Biochemist: How does an antibody grip a site that mixes nonpolar side chains, strand backbone and charges of both signs? That is the problem posed by this metallopeptidase family protein from Microbacteriaceae.

The target sequence is: MNTRRDLFEATVRASADYLVDLWPHELASLTIDVLPMPDQPEQVEGVARWRVVPSRMRVVLFRIPIERMSRLHRDDDWHRRLMVESCVFRAVGELIGKDPWELAPDRFRHG

The starting antibody Fv is: VH: EVQLVESGGGLIQPGGSLRLSCVVSGFLVSLQGMSWIRQAPGKGLEWVSVIVLSGKTNYADSVKGRFTISRDSSQNTLYLQMNSLRAEDTAVYYCARGQNEFDAWGQGTLVTVSS VL: DIQMTQSPSPLSASVGDRVTITCQASQDISNKLNWYQQKPGKAPKLLIHDATSLQAGVPSRFSGSGSGTDFTFTISSLQPEDIATYYCQQSKTLPLTFGGGTKVEIK

Predicted complex (target, then binder):
Amino acid sequence: MNTRRDLFEATVRASADYLVDLWPHELASLTIDVLPMPDQPEQVEGVARWRVVPSRMRVVLFRIPIERMSRLHRDDDWHRRLMVESCVFRAVGELIGKDPWELAPDRFRHG
Amino acid sequence: EVQLVESGGGLIQPGGSLRLSCVVSGFLVSLQGMSWIRQAPGKGLEWVSVIVLSGKTNYADSVKGRFTISRDSSQNTLYLQMNSLRAEDTAVYYCARGQNEFDAWGQGTLVTVSS
Amino acid sequence: DIQMTQSPSPLSASVGDRVTITCQASQDISNKLNWYQQKPGKAPKLLIHDATSLQAGVPSRFSGSGSGTDFTFTISSLQPEDIATYYCQQSKTLPLTFGGGTKVEIK
Repeated sequence: MNTRRDLFEATVRASADYLVDLWPHELASLTIDVLPMPDQPEQVEGVARWRVVPSRMRVVLFRIPIERMSRLHRDDDWHRRLMVESCVFRAVGELIGKDPWELAPDRFRHG
Repeated sequence: EVQLVESGGGLIQPGGSLRLSCVVSGFLVSLQGMSWIRQAPGKGLEWVSVIVLSGKTNYADSVKGRFTISRDSSQNTLYLQMNSLRAEDTAVYYCARGQNEFDAWGQGTLVTVSS
Repeated sequence: DIQMTQSPSPLSASVGDRVTITCQASQDISNKLNWYQQKPGKAPKLLIHDATSLQAGVPSRFSGSGSGTDFTFTISSLQPEDIATYYCQQSKTLPLTFGGGTKVEIK
């Protein structure tokens, strides 16, 4: 059992469930792929953390780049979860054209 | 590598029940649309049921009320509970990834409903 | 329910022939049509989605065209390994429905 991979995947699923509950019509066809790395870099300035495919209502998350970002800050379960959740929210927001605070207003308030 | 492996088919009498399983590797079953598609011997393909990421389900009219699609995220497994089986349910049952187009399929498991 | 009618069935052709299979929907499905290949004893394989888009790894001799109600699947030069049954399937409306299949055989 890979504890970091299991935490990553559980966080993705929980984040997706939260968003689909808030936006059931907009996200009715949402699918999420989790891959270790992109096949080729699409960004000039680094390795992409996600890619969206709007025509298929699909988000592709790149696990290793996302996990590297959490290790550079604070590497505990809470901060790893927050980083993964943030990436899911930003990717889904990009997919449907909503800012993260518009997409998940209660998560971007104190408390 | 994407793999889907069905099991649980067999010979059953009309009115009986079976549960099919589809163990998935290479992707997360709960983050995709997943479907069951069947093929009666020597016949064409018939879509049976889908479960989408949200957990919402849909069924062909011929199985509605008798079949239940479900999944277990922790075991990465898709299920089809089949109750009140009829002779016309005899088919190879395929597990497939997708909700609109089916881009990965299992090998199928045969269900035979006969007295 | 949207009914899908395929023709011809069956179809016999020689190696190297251009093979054409048609699929007609009972109502407008835009471009929401997929094509599958099924070899005997095997699961179907998706070849084309959204009428014209080839799946990765599918040989370029396979193509699809059409929109609305009339769709065409073409094998530009039939090969021995293309012996299979081909199915169309609409993805516009639930329940998803398949055509009856076209069995392609070598003369």

Structural biologist: All structures and binding effects here are computed, with no experimental test behind them. HC and LC mark the binder's heavy and light chains, and residues without a prefix are the target's. Numbering is sequential along each chain, not by an antibody scheme.

At the start, HC L31 rests against R13 and I32 and pairs its backbone with that of I32. HC Q32 and HC L53 engage the same strand, while HC E101 and LC D50 form salt bridges with R56.

Biochemist: What does HC L28H do in CDR-H1?

Structural biologist: Predicted binding is far weaker than for the start. The leucine lies against E9, whereas the histidine variant cannot be placed reliably. This suggests a preference for a nonpolar side chain, even beside an acid.

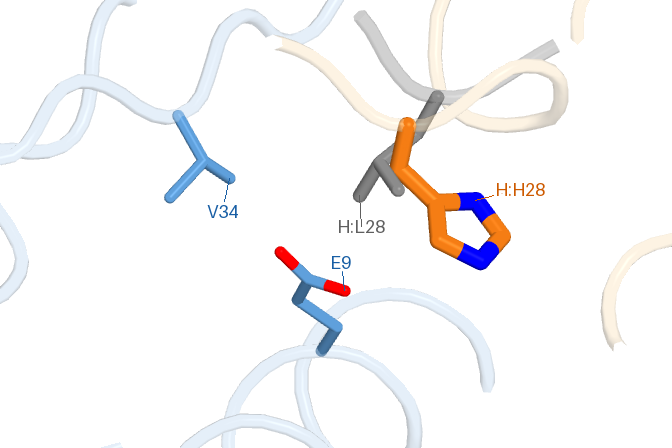
HC L28H is shown with target E9 and V34, with the old side chain gray, the new one orange and target residues blue. Dashes in these pictures mark polar contacts in a single prediction; only those that persist from model to model count as bonds in the text.

Biochemist: And HC D103E, in CDR-H3?

Structural biologist: The predicted effect is positive, and the edit is kept. Aspartate has no steady contact, but glutamate forms a salt bridge with R56, probably thanks to its extra methylene. HC R97 also gains a salt bridge with D33, while approaching the like-charged R58. HC Q32 trades its hydrogen bonds to I32 and D33 for packing on T31, which HC L53 leaves.

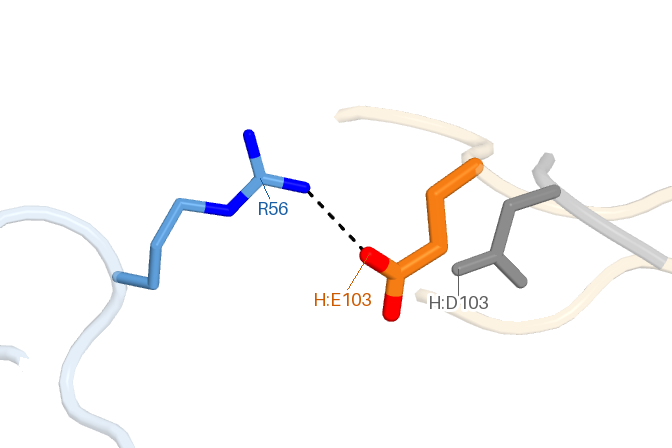
HC D103E is shown with target R56.

Biochemist: What about HC S30D with HC L53N?

Structural biologist: The pair is strongly disfavored by the calculation against the best design so far. HC S30 hydrogen-bonds to R13, and HC L53, in CDR-H2, packs against A16 and L30. The variant has no dependable binding arrangement. Losing nonpolar packing may contribute, but the edits cannot be separated.

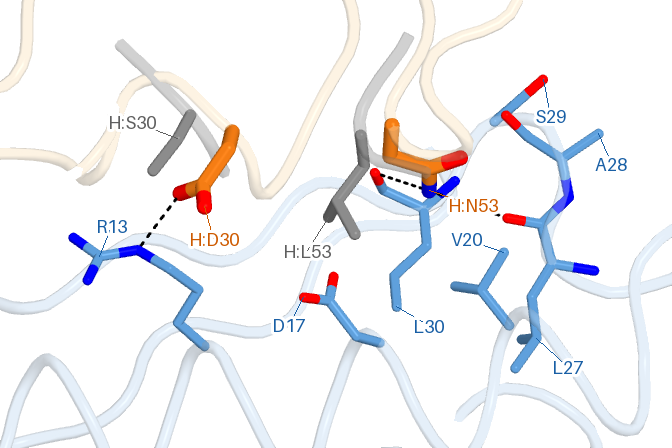
HC S30D and HC L53N appear with target residues including R13, D17, V20 and L30.

Biochemist: How does HC Q99A fare?

Structural biologist: Predicted binding is weaker. This CDR-H3 glutamine hydrogen-bonds to the backbone of A28 and leans on S29, while alanine makes no lasting contact, presumably being too short. A like-charge encounter between HC R71 and R13 also disappears, evidently without compensating.

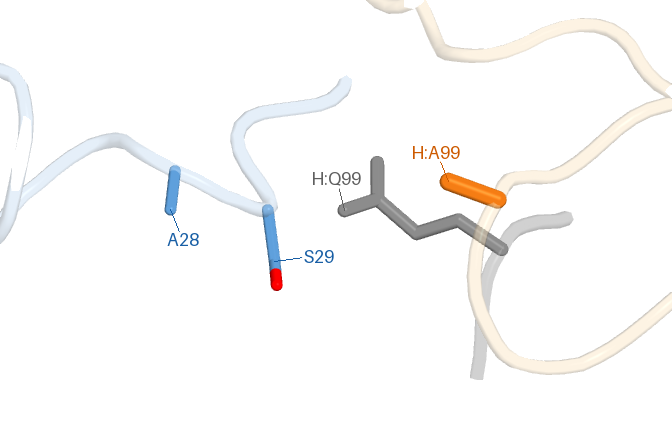
HC Q99A is shown with target A28 and S29.

Biochemist: And HC S30Y together with HC L53V?

Structural biologist: The predicted effect is strongly negative. The original residues hydrogen-bond to R13, but this variant yields no trustworthy complex. Tyrosine could crowd the helix, or valine could fall short of A16 and L30; neither explanation is isolated.

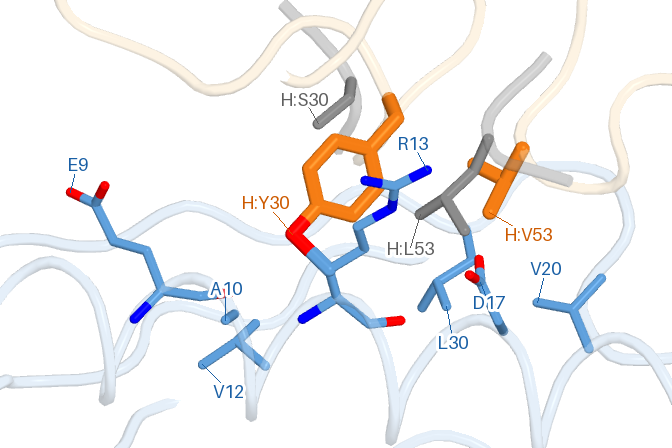
HC S30Y and HC L53V appear with target residues including E9, R13, V20 and L30.

Biochemist: What happens with HC L31I and HC R97Y?

Structural biologist: Predicted binding is much weaker. HC L31 sits among V12, R13 and I32, and HC R97 pairs with D33. Isoleucine changes the shape and tyrosine removes the charge, but the new contacts are too uncertain to apportion blame.

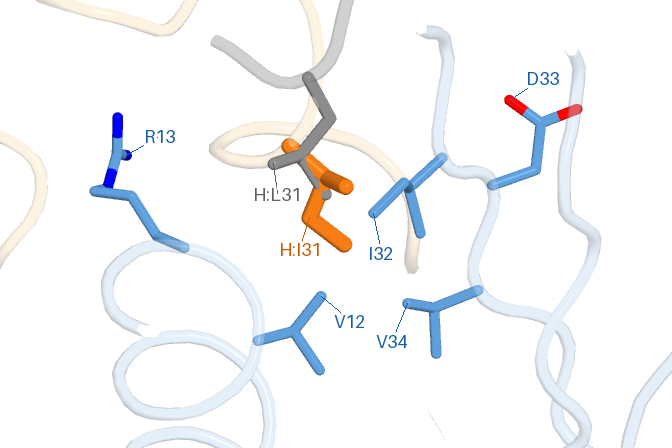
HC L31I is shown with target V12, R13, I32, D33 and V34.

Biochemist: What about HC S54E, in CDR-H2?

Structural biologist: It is heavily disfavored by the calculation. Serine only grazes V20, and the glutamate variant has no reliable placement. A larger, charged group may suit that nonpolar neighbor poorly, though so light a contact hardly explains the size of the loss.

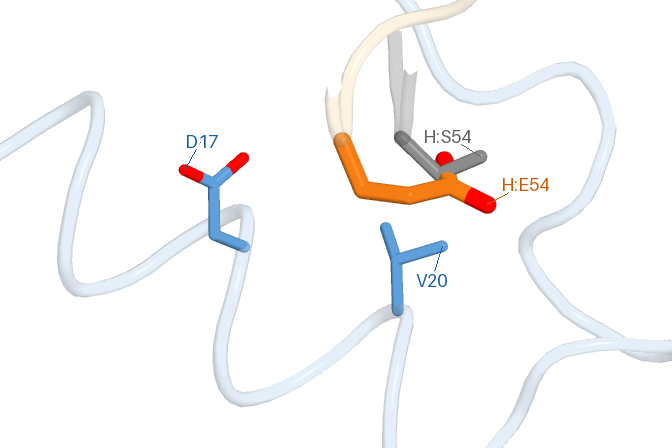
HC S54E is shown with target D17 and V20.

Biochemist: And LC Q55E, in CDR-L2?

Structural biologist: Predicted binding is stronger, making this the best design so far. A hydrogen bond to R56 becomes a salt bridge. Glutamate is about the size of glutamine, so the benefit probably comes from complementing the arginine's charge. HC Q99 also gains a hydrogen bond to S29.

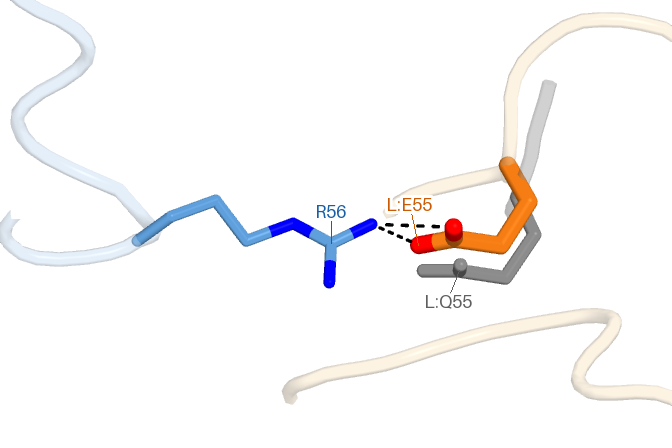
LC Q55E is shown with target R56.

Biochemist: How about HC F27P with HC N100D?

Structural biologist: The predicted effect is negative and large. Beforehand, HC F27 brushes D33 and HC N100 hydrogen-bonds to S29; afterward, the binding arrangement is uncertain. Proline might distort CDR-H1, but the new charge in CDR-H3 could also be responsible.

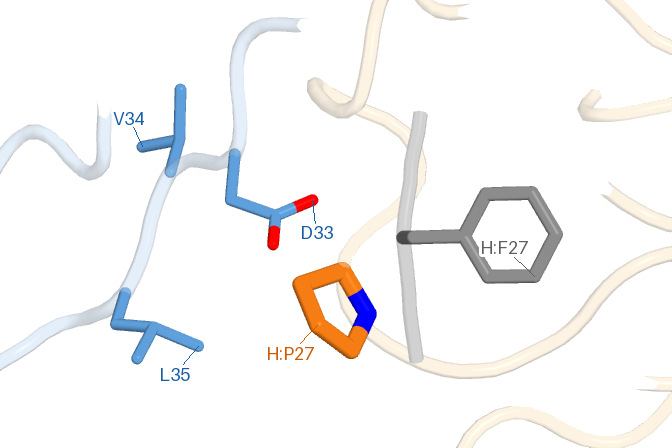
HC F27P is overlaid on the earlier design's pose, with target D33, V34 and L35.

Biochemist: And HC F27L with HC N100G?

Structural biologist: This pair is favored by the calculation, and both edits are carried forward. Neither new residue holds a steady contact, and HC Q99 loses hydrogen bonds to A28 and S29. However, HC Q32 regains its hydrogen bonds to D33 and the I32 backbone in place of T31 packing, and HC L53 now packs against R13. The benefit seems indirect, perhaps through loop adjustment, and cannot be assigned to either edit.

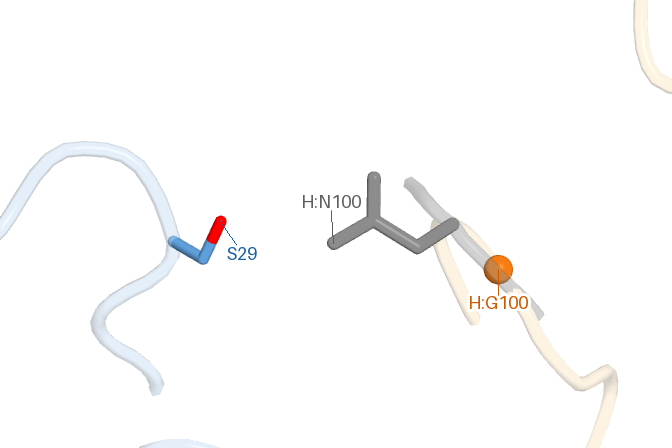
HC N100G is shown with target S29.

Biochemist: What does HC L31I do alone?

Structural biologist: Predicted binding is far weaker. Leucine combines packing against V12, R13 and I32 with backbone pairing, whereas its isomer gives no convincing complex. Isoleucine branches closer to the backbone, so shape appears to matter beyond hydrophobicity.

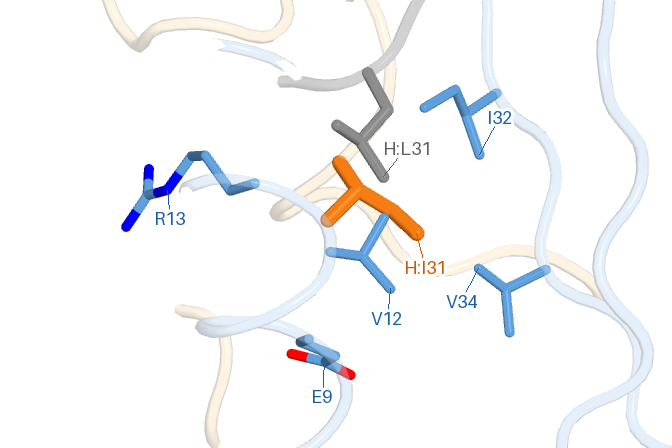
HC L31I is shown with target E9, V12, R13, I32 and V34.

Biochemist: What about HC E103D, restoring the starting residue?

Structural biologist: The predicted effect is negative, so glutamate stays. Aspartate retains the salt bridges that glutamate now makes with R56 and R58, but loses the packing against R56. HC Q32 again exchanges its hydrogen bonds for T31 packing, and HC L53 stops packing on R13. Length thus seems to matter even when the charges still pair.

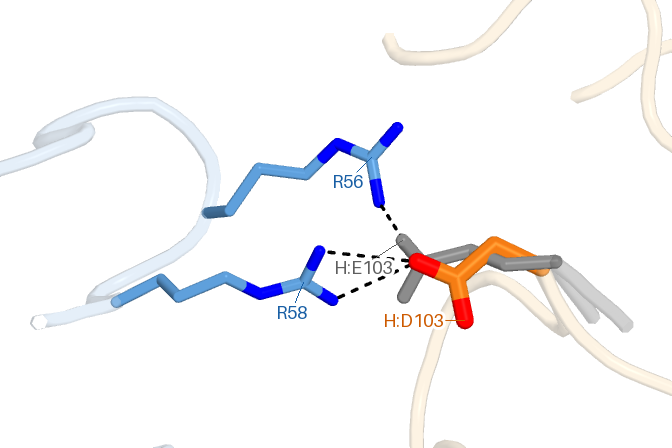
HC E103D is shown with target R56 and R58.

Biochemist: And HC L31A?

Structural biologist: The calculation strongly disfavors it. Leucine's contacts with V12, R13 and I32 give way to an uncertain placement. A methyl group probably cannot fill the space between helix and strand.

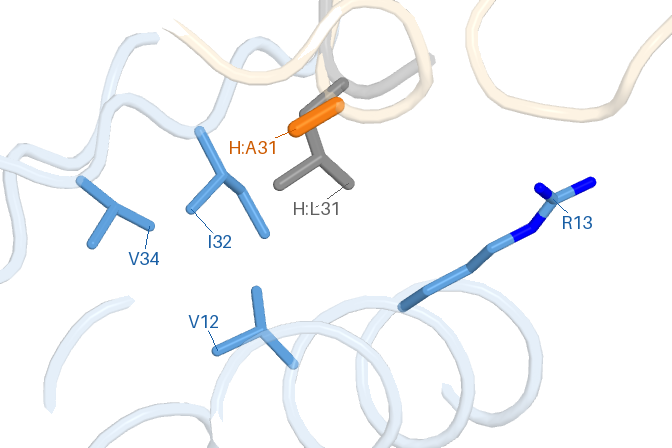
HC L31A is shown with target V12, R13, I32 and V34.

Biochemist: What happens when HC L31I comes with HC G33R?

Structural biologist: Predicted binding is much weaker. HC L31 is closely packed and HC G33 just skims T31, but the variant's contacts cannot be read reliably. Arginine may crowd the strand, yet isoleucine alone already causes a large loss, so the arginine's own effect is unclear.

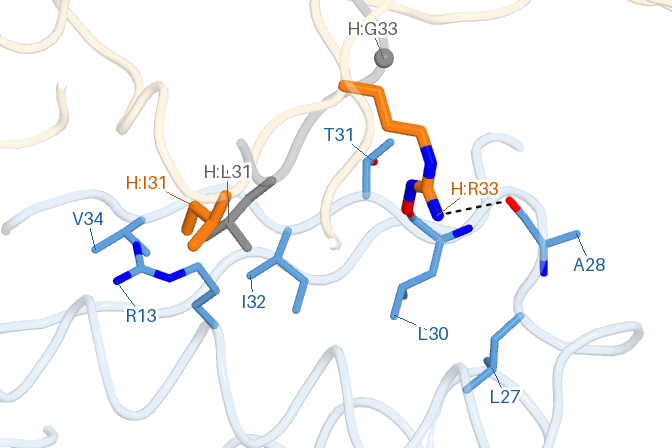
HC L31I and HC G33R appear with target residues including R13, L30, T31 and I32.

Biochemist: How does HC L53Y fare?

Structural biologist: Its predicted effect is negative. Leucine packs against R13, L30 and I32. Tyrosine instead lies along A16, D17 and V20, hydrogen-bonding to D17 and the R13 backbone. Meanwhile HC S30 loses its backbone hydrogen bond to R13, and HC Q32 its bonds to I32 and D33. The new contacts apparently do not repay those losses.

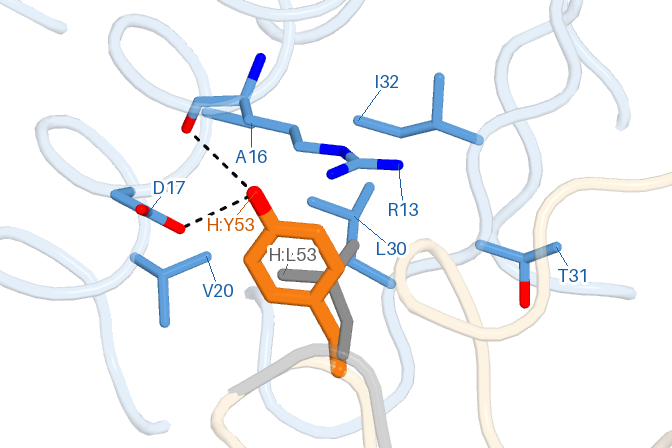
HC L53Y is shown with target R13, A16, D17, V20, L30, T31 and I32.

Biochemist: And HC L31V?

Structural biologist: Predicted binding is far weaker. Valine keeps the backbone pairing and the packing against R13 and I32, but no longer reaches V12. The hydrogen bonds from HC S30 and HC Q32 also vanish. Taken with isoleucine and alanine, this suggests that both leucine's reach and its branching pattern help seat the loop.

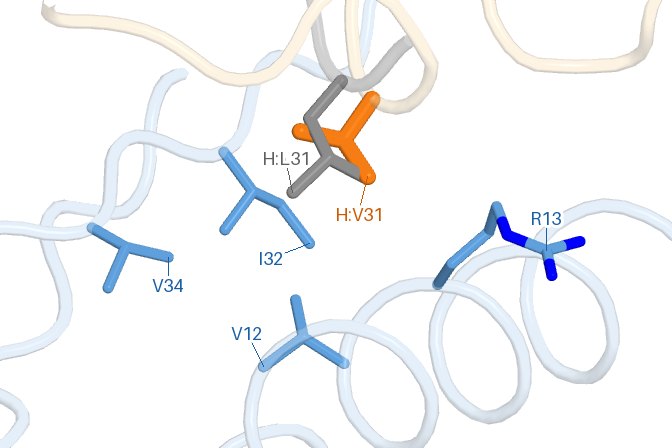
HC L31V is shown with target V12, R13, I32 and V34.

Biochemist: Which design comes out best overall?

Structural biologist: The one carrying HC F27L, HC N100G, HC D103E and LC Q55E. Its predicted binding is far stronger than the start's, and its interface is modelled with confidence.

Its sequence is: VH: EVQLVESGGGLIQPGGSLRLSCVVSGLLVSLQGMSWIRQAPGKGLEWVSVIVLSGKTNYADSVKGRFTISRDSSQNTLYLQMNSLRAEDTAVYYCARGQGEFEAWGQGTLVTVSS VL: DIQMTQSPSPLSASVGDRVTITCQASQDISNKLNWYQQKPGKAPKLLIHDATSLEAGVPSRFSGSGSGTDFTFTISSLQPEDIATYYCQQSKTLPLTFGGGTKVEIK

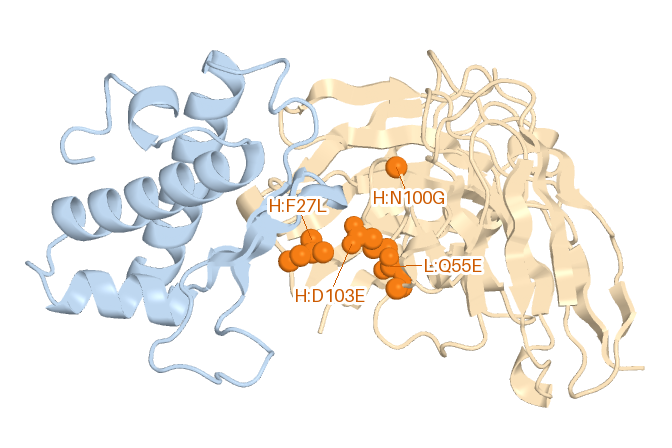
The final complex shows the target in pale blue and the binder in pale orange, with side chains that differ from the start as orange spheres.

Biochemist: So what does this target want from a binder?

Structural biologist: The predictions favor closely fitted leucines beside a cluster of acids. HC L31 fits among V12, R13 and I32 while pairing with the strand, flanked by HC L28 on E9 and V34 and HC L53 on R13, L30 and I32. Glutamates at HC 101, HC 103 and LC 55 surround R56, with HC E103 also reaching R58. Long polar side chains complete the interface: HC Q32 and HC R97 at D33, and HC Q99 at the S29 backbone.

The predictions argue against smaller or beta-branched residues at HC 31, histidine at HC 28, tyrosine at HC 53, and shortening HC 99 or HC 103. Added negative charge is favored facing R56, but disfavored at HC 54, beside the nonpolar V20.